Designing a minibinder against a DUF2017 family protein

The target, a DUF2017 family protein from Actinomycetaceae: MIGHFERAPGGYRASLDGDHSLLFQQLLREILLVLDDPGVSSPVLAAIDEETDRPAPHDPALGHLLPSMSLEPQEAERMRALTEDFLRAEKSSRLRRVRQEMSRARLAARPVWVDEDDVWDWLAALNDVRLALSGELGLEDQSDAERVERLAMEQEESRARENNVAAVYMMVTWWQGSLLGAMRAGVPTN

The starting minibinder: MDFERFRGIDVEEFLIDVLEVQNRGFLPGEISEPLIRHVAEKFDIEYDDDFVFYFQQAFRLLIQ

A model of the two together, with the target as the first chain:
């Protein structure tokens, strides 16, 4: 059983039974392994600019000729080289925190807790799970949203894995929507 | 441009609205003209270049 998120003092909570908790923890682990693939640079390595298409750190002549522009262009090049590494690090960090909370809640036999200060990280993490599952399903555009609903409802043995992935995608989508609903219930309107 | 507030709308309230729309018919992480137009229509926001730029920057800061 997965309960919808409810607003509580200082955050949000949702009931999550042991089977769904273990499913989510395993799914998060698999996504974290993909993000930690050996082909992805660490934030430290990206910060030292060792990628082959980044000439700025080893072009001292340009830095000397245009000091103020060189600082800004070098900062811009470093930011571009860090874009993927930054996103990977951000996704890994928030997915790890979500997985840790699910484990803590399951071991304590209590609802999952989302601190008010962490709610946007949770929304983004649930979106990351949906992104990973959408990639697994080969979803390309808006018209595929109806197709995933059909896949989730199908009971064909030859497509059992695809149907299960689609069902999990729909479940996470609903669960994220419940968190958004809980957040909106507490927002004053002016 | 004030990212915390655009045309009287708080950025977090705005992104809750965006995610609710995206959740009901768009793919996660999608930043497309149809999504932006749909959000503008649903919340009676004028669709112009300033809104498109704000949408993209706000989404990248908090969701992406």
């Amino acid at each position: 059983m997965i309960g919808h998120f409810e607003r509580a003092p200082g955050g949000y909570r949702a009931s999550l039974d042991g089977d769904h908790s273990l499913l989510f923890q395993q799914l998060l682990r698999e996504i974290l392994l993909v993000l930690d693939d050996p082909g992805v640079s660490s934030p430290v390595l990206a910060a030292i600019d060792e990628e082959t298409d980044r000439p700025a750190p080893h072009d001292p002549a340009l830095g000397h000729l245009l000091p103020s522009m060189s600082l800004e262009p070098q900062e811009a090049e470093r930011m571009r080289a860090l874009t993927e590494d930054f996103l990977r690090a951000e996704k890994s960090s928030r997915l790890r925190r979500v997985r840790q909370e699910m484990s803590r809640a399951r071991l304590a036999a209590r609802p999952v807790w989302v601190d008010e200060d962490d709610v946007w990280d949770w929304l983004a993490a649930l979106n990351d799970v949906r992104l990973a599952l959408s990639g697994e399903l080969g979803l390309e555009d808006q018209s595929d949203a109806e197709r995933v609903e059909r896949l989730a409802m199908e009971q064909e043995e030859s497509r059992a894995r695809e149907n299960n992935v689609a069902a999990v995608y729909m479940m996470v989508t609903w669960w994220q929507g419940s968190l958004l609903g809980a957040m909106r219930a507490g927002v004053p309107t002016n | 441009m004030d990212f915390e507030r655009f045309r009287g709308i708080d950025v977090e309230e705005f992104l809750i609205d965006v995610l609710e729309v995206q959740n009901r018919g768009f793919l996660p992480g999608e930043i497309s003209e149809p999504l932006i137009r749909h959000v503008a229509e649903k919340f009676d926001i004028e669709y112009d270049d300033d809104f498109v730029f704000y949408f993209q920057q706000a989404f990248r800061l908090l969701i992406q």

The site is mostly helical. The binder's first helix lies against the target's Trp120, Leu180 and Arg184, the following loop reaches toward Gln142 and Tyr169, and the end of the third helix also meets Trp120. The binder has 64 residues, and every target residue named here has a higher number. All structures and binding effects are computed, not measured.

Each round modifies the working design, the best so far, and substitutions are kept only if the result is better.

Problem: What does E12R, a charge reversal in the first helix, do?

Solution: Predicted binding is reduced. Glutamate and arginine both rest against the target's Trp120, so the contacts do not explain the loss.

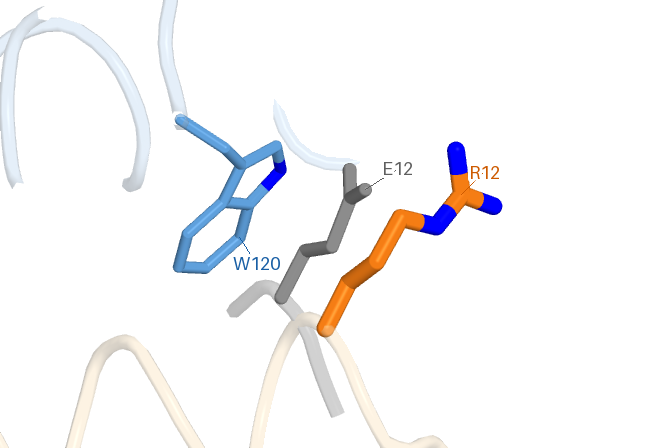
E12R beside Trp120, with the old side chain gray, the new one orange and the target blue. These views use one predicted model apiece and draw its polar contacts as dashes; the text follows the consensus of the predictions, so the two can differ.

Problem: How does the first helix take E12L/D17G/E20W?

Solution: The modelled interface deteriorates sharply, and the binder can no longer be placed reliably. Glu12 touched Trp120, while Asp17 and Glu20 formed salt bridges with the target's Arg184. Removing both bridges may be responsible, and glycine can also destabilize a helix.

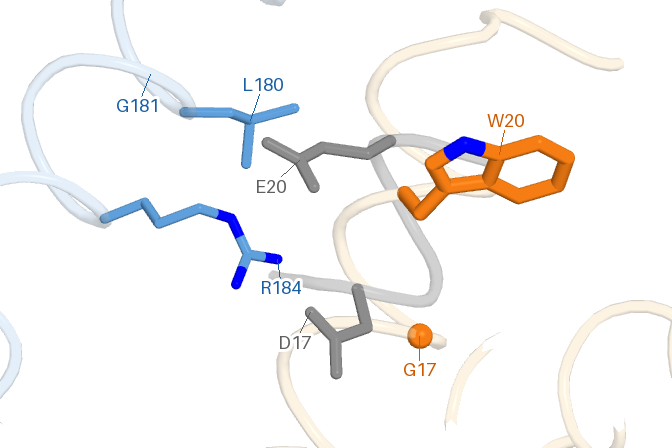
E20W and D17G, overlaid on the earlier pose, near target Leu180, Gly181 and Arg184.

Problem: What happens with F26Q/P28Q in the loop?

Solution: Predicted binding is greatly reduced, with no dependable placement. Phe26 lay against the target's Gln142, and Pro28 against Arg130, Leu131 and Tyr169. Flexible, polar glutamines probably replace those rings poorly.

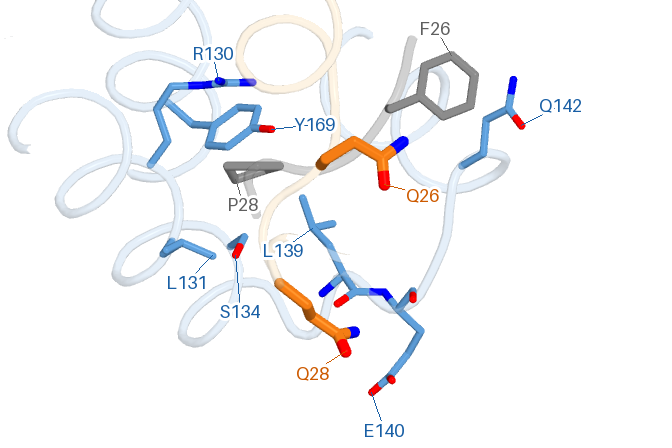
F26Q and P28Q, overlaid on the earlier pose, near target Arg130, Leu131, Gln142 and Tyr169.

Problem: What about E12R/E20I, which replaces two acids in the first helix?

Solution: Predicted binding is essentially unchanged, so the starting design stays. Arg12 still meets Trp120, though the binder's Leu19 loses Leu123. Ile20 gives up the salt bridge but lies against both Leu180 and Arg184, so nonpolar contact may compensate.

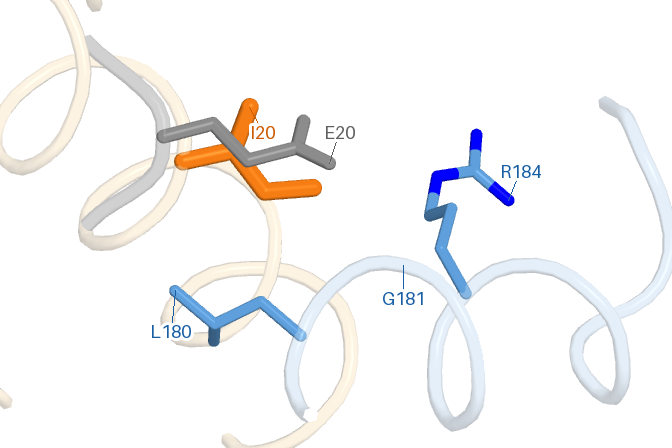
E20I beside target Leu180, Gly181 and Arg184.

Problem: What does L62R do at the end of the third helix?

Solution: The modelled interface improves, and L62R enters the working design. Arginine leans on Trp120 as leucine did, while the binder's Leu19 gains contact with Trp120, and its Ile63 with Leu123 and Ala124. Arginine pairs well with aromatic rings and may help these neighbors settle.

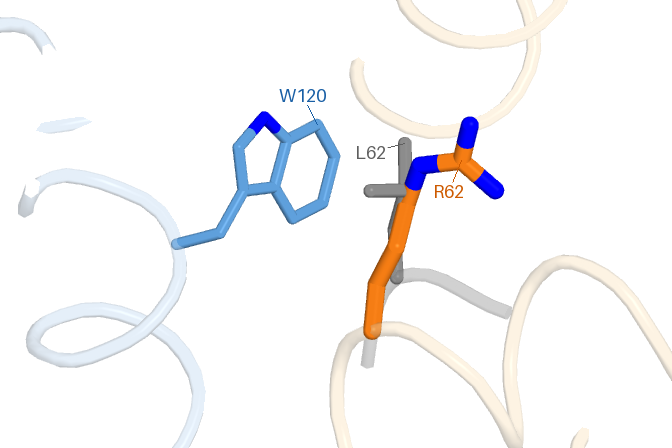
L62R beside target Trp120.

Problem: How does E12D/F26L/L27I, spanning the first helix and loop, fare?

Solution: The modelled interaction gets stronger, and all three are kept. Asp12 preserves a hydrogen bond that Glu12 was by now making to Trp120. Where Phe26 touched Gln142, Leu26 nestles against Ala145, Glu149 and Met170, and its backbone hydrogen-bonds to Arg130 and Tyr169.

Ile27 trades Glu140 and a backbone bond to Gln142 for packing against Gln142, Asp144 and Ala145, and the binder's Pro28 gains Ser134. The loop seems better seated, though no single substitution can be credited.

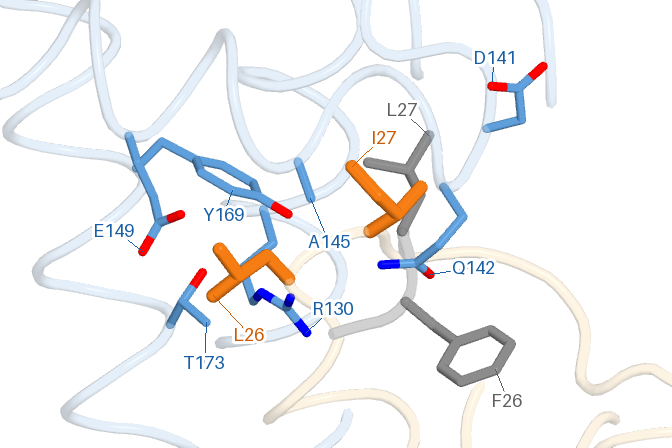
F26L and L27I among target Arg130, Gln142, Ala145, Glu149 and Tyr169.

Problem: What follows from N23F/G29L, which enlarges a helix residue and a loop residue?

Solution: Predicted binding is much reduced, and the binder's position becomes uncertain. Asn23 hydrogen-bonded to the target's Gln176 and the backbone of Thr173, which phenylalanine's side chain cannot do. Gly29 only grazed Leu131, and leucine may not fit there.

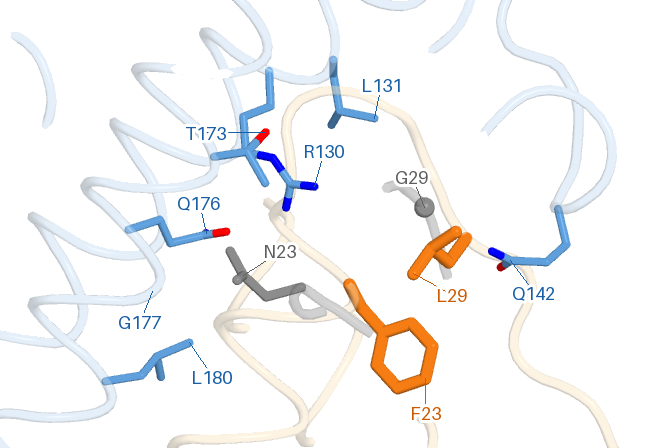
N23F and G29L, overlaid on the earlier pose, near target Leu131, Thr173 and Gln176.

Problem: What is the effect of E20M/L26M/I63F, spread across the interface?

Solution: The modelled interaction gets far weaker. Met20 retains Leu180 but loses Arg184. Met26 loses Glu149 and the backbone bond to Arg130, while Phe63 loses Asn127 and the backbone bond to Arg94. Any of these could contribute.

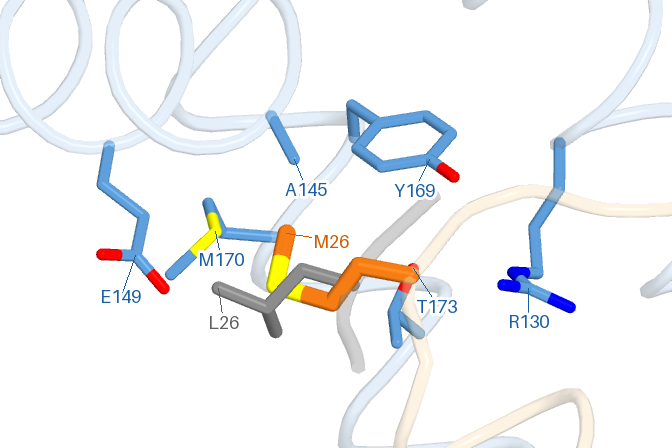
L26M among target Arg130, Ala145, Glu149, Tyr169 and Met170.

Problem: How do two glutamines in the first helix, E20Q/N23Q, perform?

Solution: The modelled interface deteriorates markedly. Neutral Gln20 loses Arg184, and the longer Gln23 keeps the bond to Thr173 but not Gln176. The binder's loop also loses backbone bonds to Gln142 and Arg130. A new salt bridge from its Glu13 to Arg184 apparently cannot make up for this.

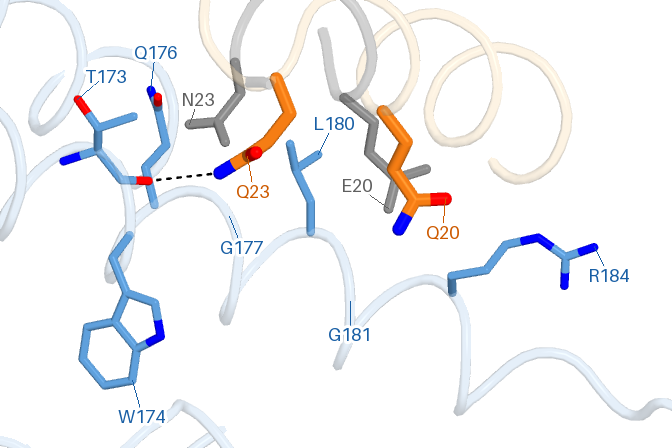
E20Q and N23Q near target Thr173, Gln176, Leu180 and Arg184.

Problem: What comes of E13D/I16V, which shortens two first-helix side chains?

Solution: Predicted binding stays about level, and neither is kept. Glu13 had no stable contact, and Asp13 only brushes Val187. Val16 retains Trp120, Met183 and Arg184 and picks up Leu180 as Glu20 loses it, suggesting that a smaller branched residue suffices.

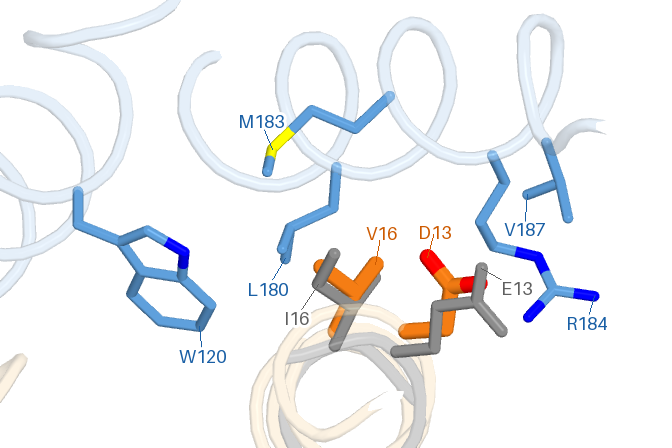
E13D and I16V near target Trp120, Leu180, Met183, Arg184 and Val187.

Problem: What does E20V do on its own?

Solution: Predicted binding is sharply reduced. Valine touches Leu180 but loses both the salt bridge and the packing with Arg184. The binder shifts, rearranging its loop contacts and breaking Asp12's bond to Trp120. Isoleucine, tolerated earlier in a different background, still reached Arg184, so that contact may matter more than charge alone.

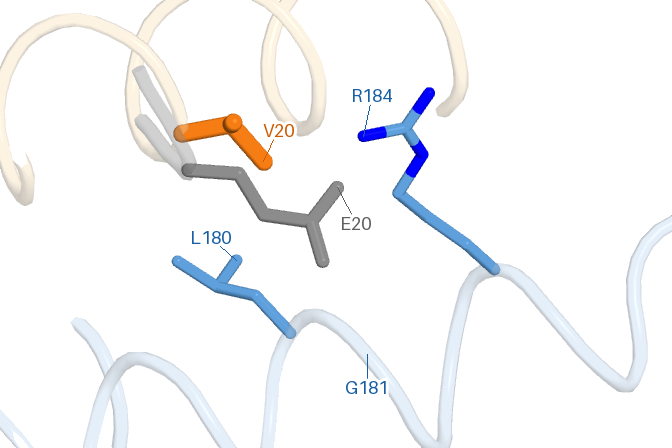
E20V beside target Leu180, Gly181 and Arg184.

Problem: How does the binder's C-terminus respond to Q64E?

Solution: The modelled interaction gets weaker. The residue's backbone hydrogen bond moves from the target's Arg94 to Lys91, and Glu20 loses Leu180. The added charge may draw the tail into a less useful position.

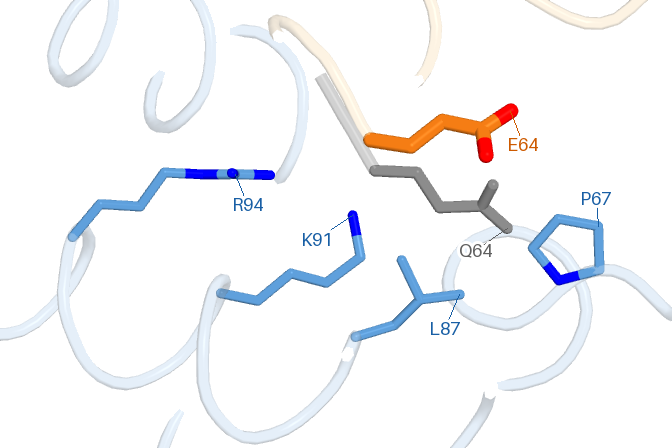
Q64E near target Leu87, Lys91 and Arg94.

Problem: And M1Y, at the N-terminus?

Solution: The modelled interface deteriorates substantially. Met1 only skimmed the target's Asp117, and Tyr1 finds no lasting partner. Elsewhere, the bonds from Asp12 to Trp120 and from Leu26 to Arg130 disappear, for reasons the local contacts do not reveal.

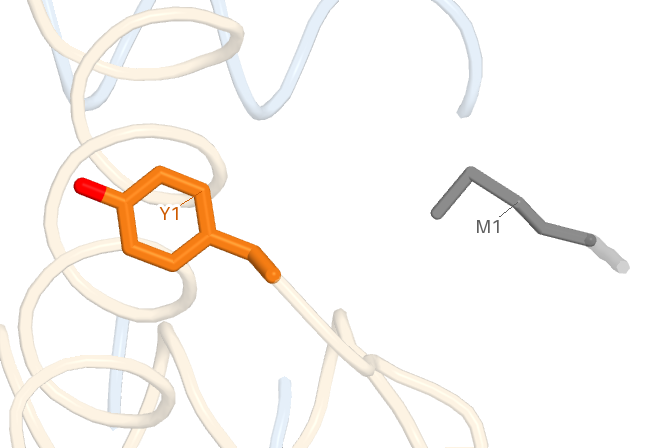
M1Y, with the old binder overlaid on the new pose and no target residue near enough to draw.

Problem: What results from D10N/I63M, just before the first helix and at the end of the third?

Solution: Predicted binding is improved, and both join the working design. Neither Asp10 nor Asn10 holds a target contact. Met63 covers Trp120, Leu123, Ala124 and Asn127 as isoleucine did, without the backbone bond to Arg94. Flexible methionine may fit more comfortably, but the contacts do not establish why the pair helps.

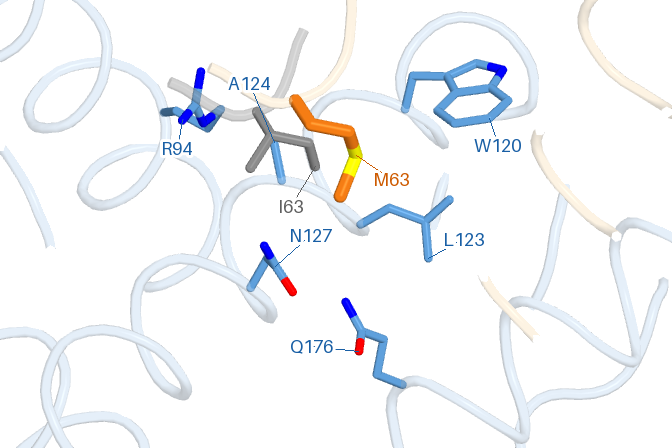
I63M among target Arg94, Trp120, Leu123, Ala124 and Asn127.

Problem: Where does F3Y/I27N/R62W, touching both ends and the loop, lead?

Solution: The modelled interaction gets much weaker, leaving no trustworthy pose. Phe3 had no regular contact, whereas Ile27 lay along the target from Leu139 to Ala145 and Arg62 met Trp120. Polar asparagine may unseat the loop, or tryptophan may crowd Trp120.

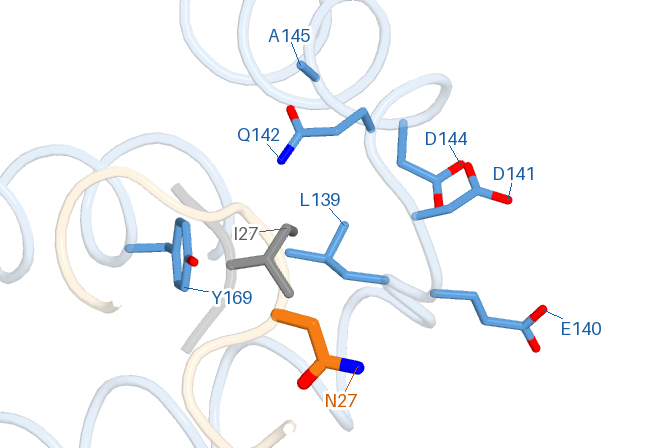
I27N near target Leu139, Asp141, Gln142, Asp144 and Ala145.

Problem: What does L15A, trimming a first-helix side chain, do?

Solution: Predicted binding is greatly reduced. Leu15 made only glancing contact with Trp120, and alanine does rest against it, yet Asp12 and Leu26 lose their bonds to Trp120 and Arg130, and Ile27 loses Gln142. Leucine may support the binder's own fold.

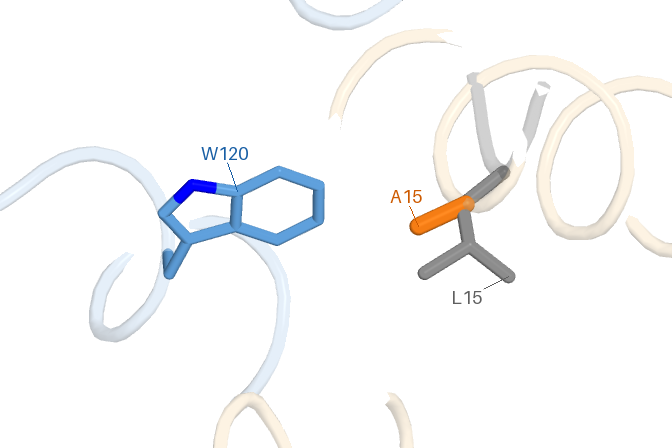
L15A beside target Trp120.

The best design carries D10N/E12D/F26L/L27I/L62R/I63M, with a confidently modelled interface and predicted binding far better than at the start.

Its sequence: MDFERFRGINVDEFLIDVLEVQNRGLIPGEISEPLIRHVAEKFDIEYDDDFVFYFQQAFRLRMQ

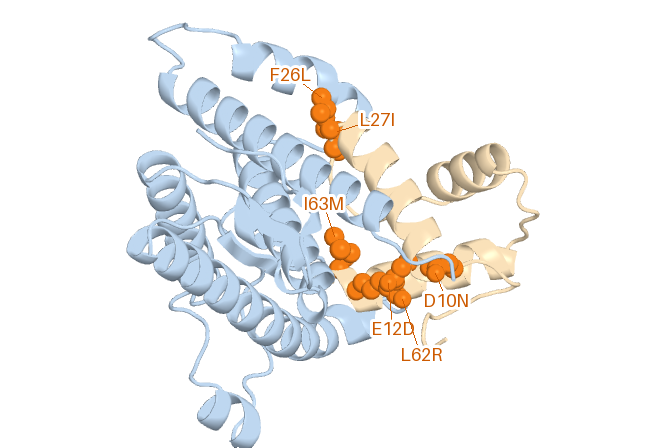
The final complex, with the target pale blue, the binder pale orange and side chains that differ from the start as orange spheres.

The predictions favor a binder that surrounds the target's Trp120, with a hydrogen-bonding acid at 12, aliphatic residues at 16 and 19, arginine at 62, and methionine at 63 (tested only alongside Asn10). Toward the target's Arg184 they favor keeping Asp17 and a side chain at 20 that reaches it, such as glutamate. Asn23 supplies a short amide for Thr173 and Gln176. In the binder's loop, Leu26, Ile27 and Pro28 provide nonpolar packing while backbone groups at 25 and 26 bond to Gln142, Arg130 and Tyr169.

The predictions disfavor valine at 20, alanine at 15, glutamate at 64, tyrosine at 1 and arginine alone at 12, along with combinations that put polar amides at 26 to 28 or bulk at 23 and 29. Even residues that hardly touch the target can matter greatly to the modelled interface.